Nanobody variants against a Thermotoga maritima sensor protein

Target, the sensor protein (possibly one domain of it): METAIITLSKDGRITEWNKKAEQLFGLKKENVLGRRLKDLPDFEEIGSVAESVFENKEPVFLNFYKFGERYFNIRFSPFRNAKTQLLEGVIITIDD

Starting nanobody, numbered sequentially like the target: QVQLQESGGGLVQAGGSLRLSCAASGSTLSRYFVGWYRQAPGKEREFVATILGYSFTVYADSVKGRFTISRDNAKNTVYLQMNSLKPEDTAVYYCAVSKKGDPRGVRSADYWGQGTQVTVSS

Predicted starting complex, target first:
Amino acid sequence: METAIITLSKDGRITEWNKKAEQLFGLKKENVLGRRLKDLPDFEEIGSVAESVFENKEPVFLNFYKFGERYFNIRFSPFRNAKTQLLEGVIITIDD
Amino acid sequence: QVQLQESGGGLVQAGGSLRLSCAASGSTLSRYFVGWYRQAPGKEREFVATILGYSFTVYADSVKGRFTISRDNAKNTVYLQMNSLKPEDTAVYYCAVSKKGDPRGVRSADYWGQGTQVTVSS
């Protein structure tokens, strides 16, 4: 099963929103890129966890996270620039 | 292994304030969800508030606007500021940490403190 992938910059703005994320959440990539994840409907909590992951530099896993009437397993992973090793943002993977 | 010590409980009149502390040893709290839970006599333990880092906080509906969870990394301590206390807030308050799972879930907690009694009189 394909995984929804959302990538955030260091300031929490969406830099990637794959096809599975479009299908799962009903939001097109072109309408969400550059927006803060926290500002999207129903994503305030997920966005806040991502901010904490960036601050703490440690991955977080949410099992059976309730989102509307659905339950997701969500992984938050900080990632670094390969050349500079500076923390660039957070990758969020979501499985139904 | 994380060891948790709650303090700050006591007897207070309705409308009053208390600040609970959860001090940890054995590991750094900043890497965990740290939550406050409470259990009134004859009731099941219920979620009050949780914090991860400085950016993520979530509260039970019954305490929103009255309680504030915060942290002091230098002291490895998490606080619960309780304002506008009501008799229905009377309970034993527990600090707990979890590494993953539902941030509101009692069942997600890996380590528990021993609890501190809060009694709010009319």

All structures and outcomes here are model predictions, not experimental measurements.

1. Hypothetically, would S30A/F56P make this nanobody worse or better at binding the target? Prediction: Worse. In the starting design, binder S30 makes a backbone hydrogen bond with target N56, and F56 in CDR2 lies against target helix residues E45, S48 and V49. The variant cannot be placed reliably, perhaps because proline removes that aromatic cover and constrains the loop.

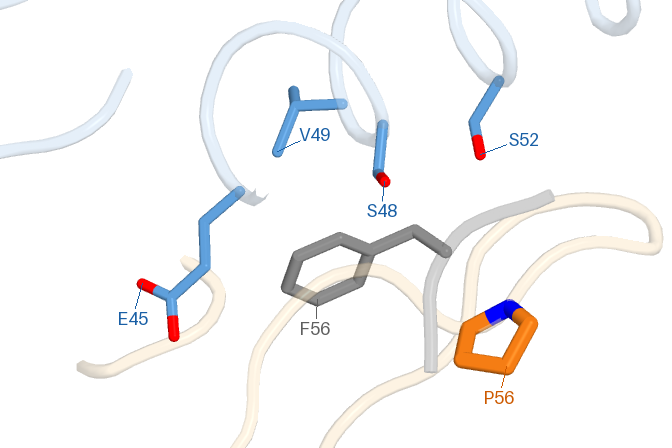
F56P near target E45, S48, V49 and S52, with the old side chain gray, the new one orange and target residues blue. Here and below, any dashes link polar atoms that lie close in one sampled model; a bond that most other predictions lack is treated as absent in the text.

2. Is there any binding benefit from G101M/D102S? Prediction: None, it's a liability. In CDR3, G101 pairs backbone to backbone with target strand residue F61, while D102 only grazes target N63. The variant's position is uncertain, and these contacts don't reveal which swap is responsible.

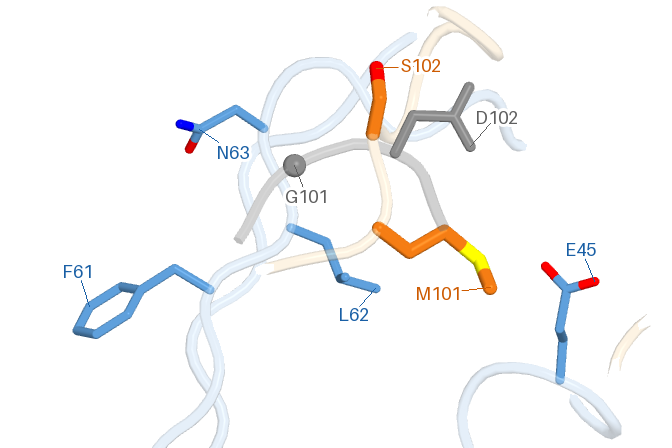
G101M/D102S overlaid on the earlier pose, near target F61, L62 and N63.

3. What's the likely effect of L52P/G53Y/R104H? Prediction: Likely a loss in binding. Binder L52 rests on target S52, G53 skims the same helix, and R104 forms a salt bridge with target E45. No dependable pose emerges. Proline and a bulky tyrosine may distort CDR2, and histidine largely gives up arginine's charge.

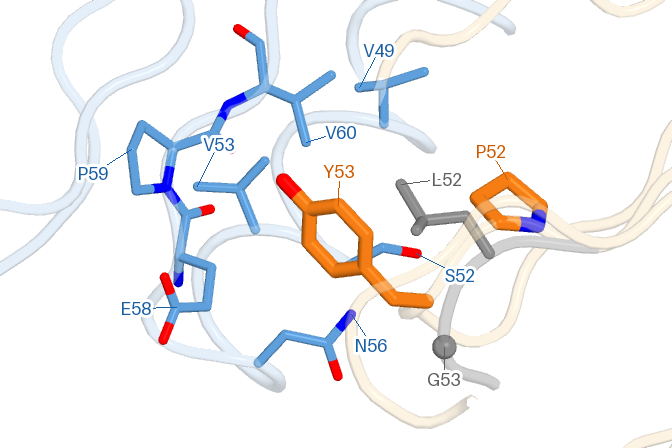
L52P/G53Y overlaid on the earlier pose, near target S52, N56 and V60.

4. Good or bad for binding: R31K/G101H/P103M? Prediction: Very good, and this variant becomes the current lead. H101 keeps the backbone pairing with target F61, extends it to N63 and leans on L62. Where P103 only brushed target L62, M103 pairs with the N63 backbone and nestles against F64 and Y65. In CDR1, K31 still touches target E58, without arginine's salt bridge. Longer strand pairing plausibly drives the gain, since methionine has the backbone NH that proline lacks, but no swap is tested alone.

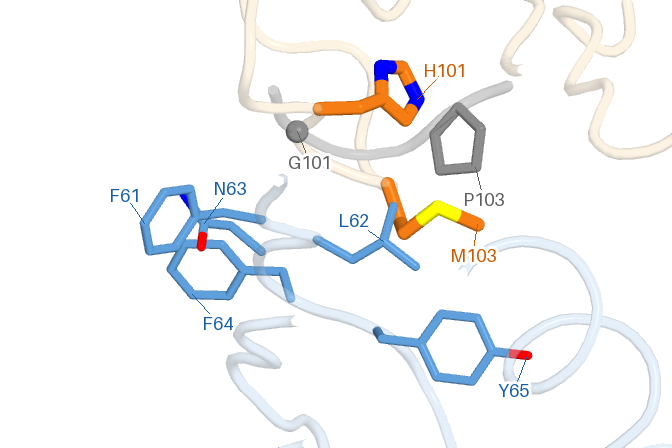
G101H/P103M beside target F61, L62, N63, F64 and Y65.

5. How is binding affected by F33S/G53H/D102K? Prediction: Very negatively. Binder F33 covers hydrophobic target residues V60 and L62, whereas G53 and D102 make only glancing contact. The model finds no convincing placement, possibly because a small, polar serine leaves that patch uncovered.

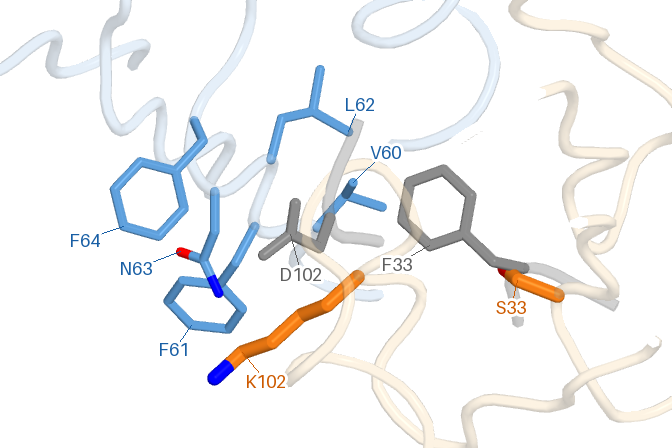
F33S/D102K near target V60, L62, N63 and F64.

6. Would V34T/Y54S/S55F make binding worse or better? Prediction: Better, so these swaps join the current lead. Y54 had no stable contact, but S54 hydrogen-bonds to target E55. S55 merely grazed target S48, but F55 spreads over S48, E51 and S52, with backbone hydrogen bonds to both serines. Framework R71 gains a salt bridge to target E55, and position 34 stays out of contact. A polar residue by the glutamate and a broad ring on the helix seem to suit this surface.

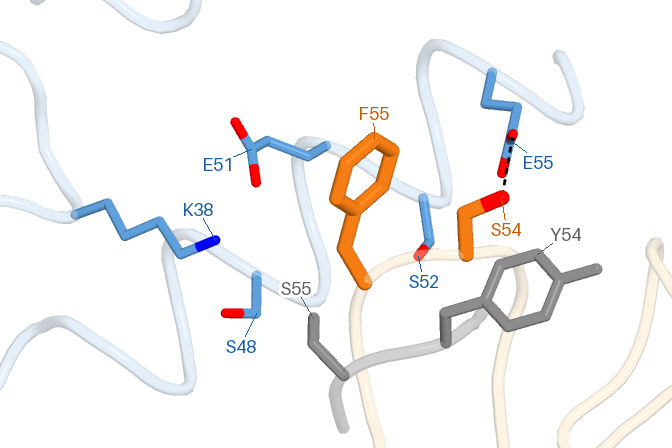
Y54S/S55F beside target S48, E51, S52 and E55.

7. Does K31R/F55S/M103P bring any binding benefit? Prediction: None, it's a major liability. All three swaps restore starting residues. R31 shifts from target E58 to N56, and S55 offers just a hydrogen bond to target S48. P103 touches target F64 but loses Y65 and the N63 pairing. Binder S54 also lets go of target E55, so both the helix and strand contacts appear to suffer.

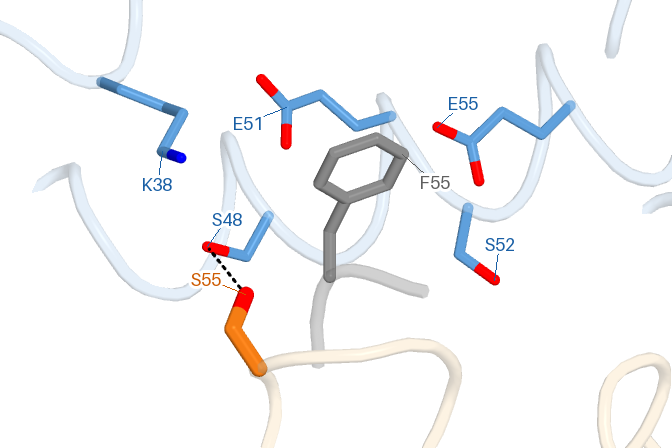
F55S near target S48, E51, S52 and E55.

8. What is F33I/R104L likely to do? Prediction: Likely a large loss in binding. In the current lead, F33 sits on target V60 and L62, and R104 lies along target F64. Both replacements are hydrophobic, yet the pose becomes unreliable, suggesting that shape or reach matters.

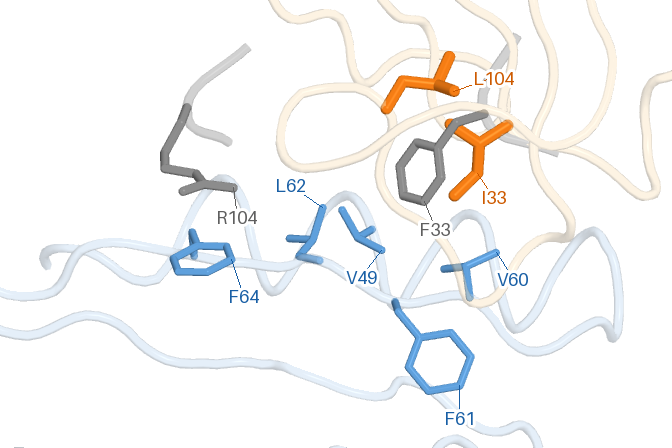
F33I/R104L overlaid on the earlier pose, near target V60, L62 and F64.

9. Is L52P/F56L/D102Q good or bad for binding? Prediction: Very bad. Binder L52 spans target S52 and V60, F56 covers target S48 and V49, and D102 is peripheral. The variant has no trustworthy placement. Shrinking both CDR2 side chains may loosen their fit against the helix.

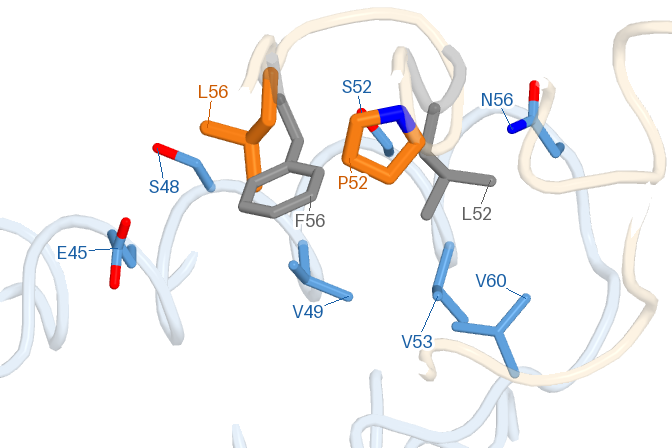
L52P/F56L overlaid on the earlier pose, near target S48, V49, S52 and V60.

10. How does L52I/D102N affect binding? Prediction: Very negatively. Despite the conservative swaps, no clear pose results. Isoleucine branches closer to the backbone and may fit poorly against target S52 and V60. D102 hardly reaches target N63 and F64, but it has changed only in losing variants, so it could matter too.

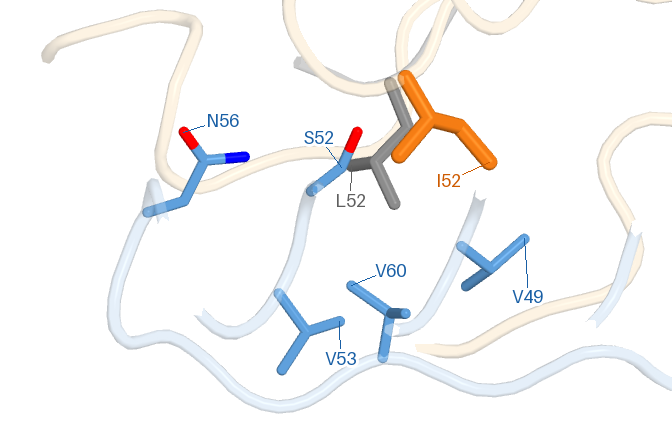
L52I overlaid on the earlier pose, near target V49, S52 and V60.

11. Hypothetically, would K99N/H101V/R104F weaken or strengthen binding? Prediction: Weaken it greatly. Binder K99 forms a salt bridge with target E58, K99 and H101 pair with the target strand, and R104 contacts target F64. The variant's placement is unresolved. Changing so much of CDR3 may upset the pairing.

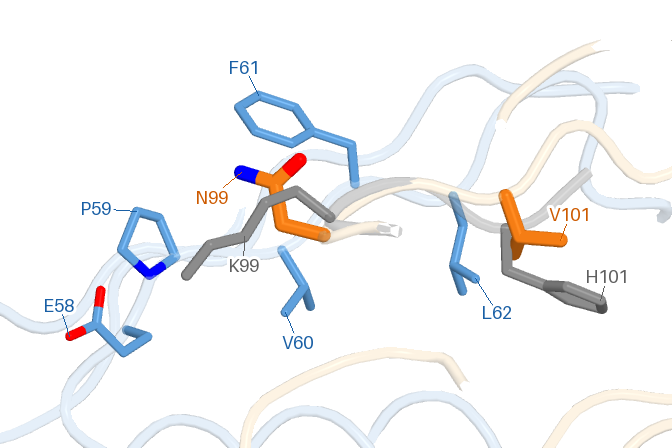
K99N/H101V near target E58, V60, F61 and L62.

12. Any binding benefit from S30Y/F55M? Prediction: None, it's a serious liability. Y30 trades serine's backbone hydrogen bond with target N56 for contact with E55 and N56, including a hydrogen bond to E55. M55 keeps none of phenylalanine's steady helix contacts, and the salt bridges from binder R71 and K99 disappear. Flexible methionine may be a poor substitute for a flat ring, or tyrosine may crowd the site.

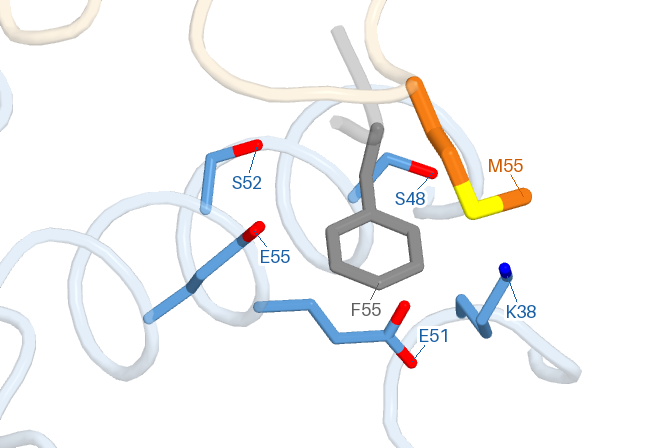
F55M near target S48, E51, S52 and E55.

13. What's the likely effect of F55S/K99L/K100E? Prediction: Likely weaker binding. L99 keeps the backbone pairing with target F61 and touches E58, but cannot form a salt bridge. E100 stays against target F61 and adds a hydrogen bond to N63. S55, however, scarcely reaches the helix, and binder S54 again loses target E55, which probably outweighs the new bond.

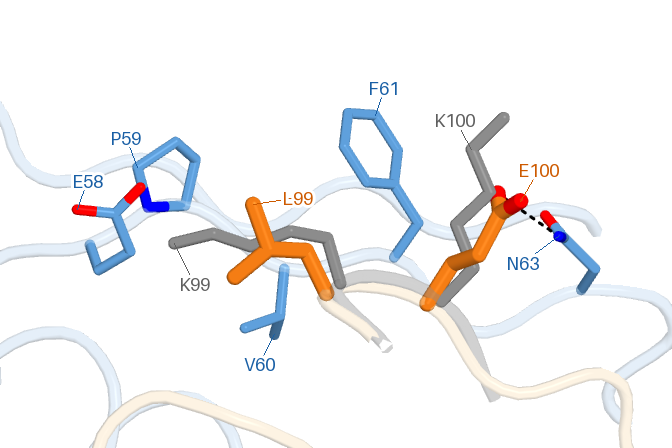
K99L/K100E beside target E58, F61 and N63.

14. Good or bad for binding: K31R/F55S/F56Y? Prediction: Very bad. The swaps alter the residue touching target E58, remove the ring over target S48, E51 and S52, and add a hydroxyl to the ring beside target V49. The pose is too uncertain to show new contacts, though losing F55 is a recurring suspect.

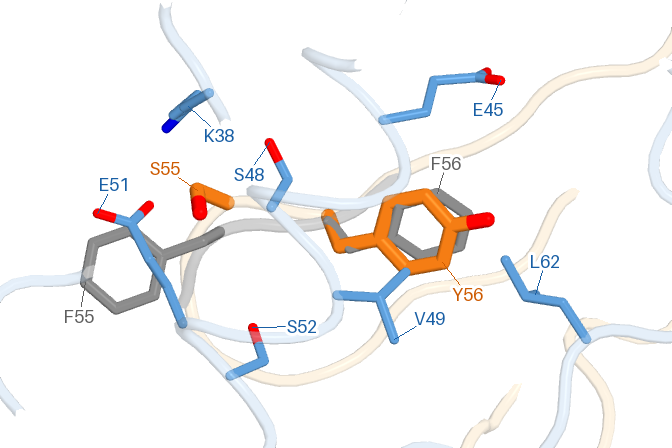
F55S/F56Y overlaid on the earlier pose, near target S48, V49, E51 and S52.

15. How is binding affected by F33I/S54H/K100M? Prediction: Very negatively. No reliable arrangement is found. The variant replaces the ring on target V60 and L62, the serine bonded to target E55 and the lysine against target F61. Any could contribute, although every variant lacking F33 has fared poorly.

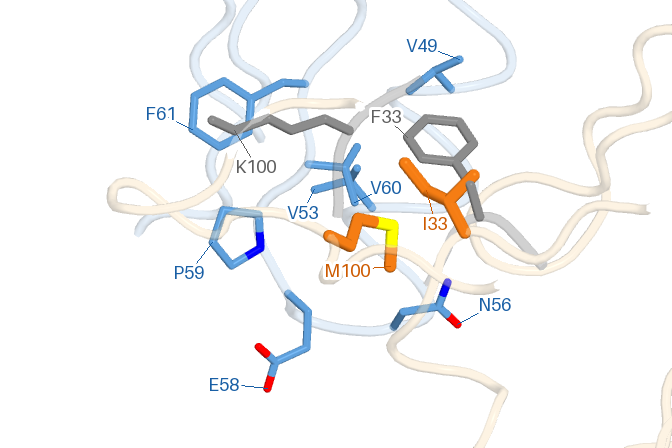
F33I/K100M overlaid on the earlier pose, near target V49, V60 and F61.

16. Would F55S/K99A leave binding worse or better? Prediction: Far worse. The model cannot settle on a placement. Serine gives up the ring on the target helix, and alanine has neither the charge nor the reach to engage target E58, so two anchors probably weaken together.

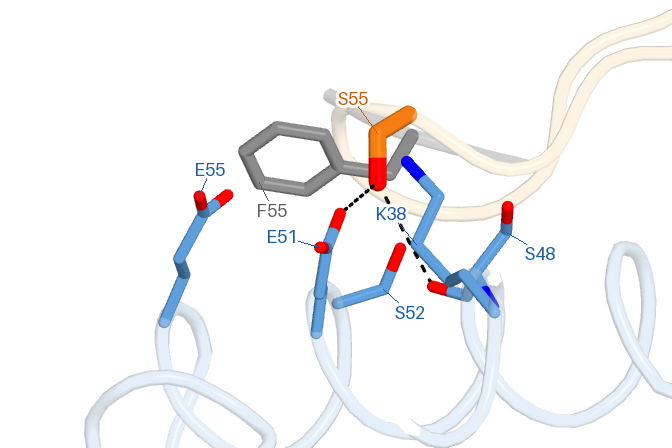
F55S near target K38, S48, E51 and S52.

17. Is there any binding benefit from R107P/S108T? Prediction: Yes, a benefit, and both swaps enter the current lead. Neither CDR3 position contacts the target steadily before or after, though binder F56 regains contact with target E45. The contacts don't readily explain the gain; proline may stiffen the loop in a useful shape.

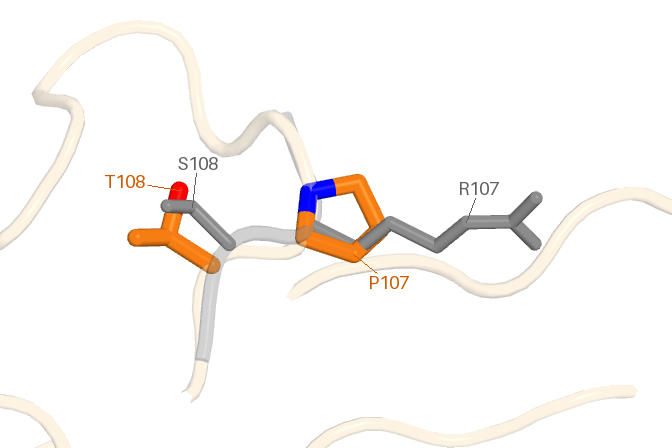
R107P/S108T, with no target residue close enough to be drawn.

The best design overall carries R31K/V34T/Y54S/S55F/G101H/P103M/R107P/S108T. Its modelled interface is confident, and it is predicted to bind far better than the starting nanobody.

Final sequence: QVQLQESGGGLVQAGGSLRLSCAASGSTLSKYFTGWYRQAPGKEREFVATILGSFFTVYADSVKGRFTISRDNAKNTVYLQMNSLKPEDTAVYYCAVSKKHDMRGVPTADYWGQGTQVTVSS

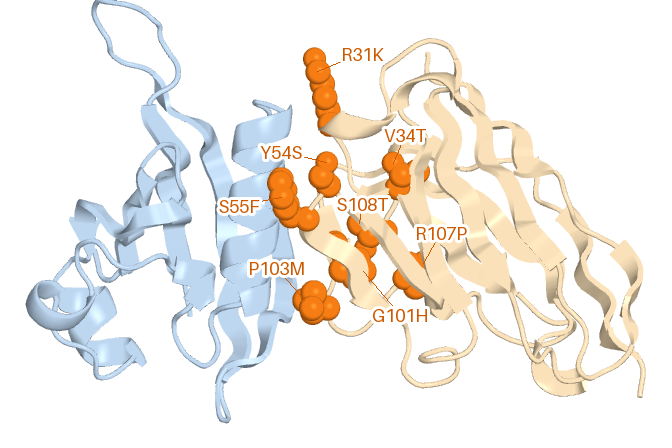
The final complex, with the target pale blue, the binder pale orange and side chains that differ from the start as orange spheres.

What does this target want from a binder? Along its strand, the predictions favor a CDR3 that pairs backbone to backbone with target F61 and N63, through binder K99, H101 and M103. The side chains of binder K100, H101, M103 and R104 cover the neighboring hydrophobic residues, and aromatic F33 covers target V60 and L62.

On the helix, they favor binder L52 against target S52 and V60, and phenylalanines at binder 55 and 56 across target E45 to S52. Target E55 suits a small hydrogen-bonding residue at binder 54 and the positive charge of R71. Binder S30 and K31 complete the edge at target N56 and E58.

The predictions disfavor proline at binder 52, 56 or 103, and replacing L52, F33, F55 or F56, even with similar residues. Because every variant combines swaps, these preferences are inferred from groups of changes.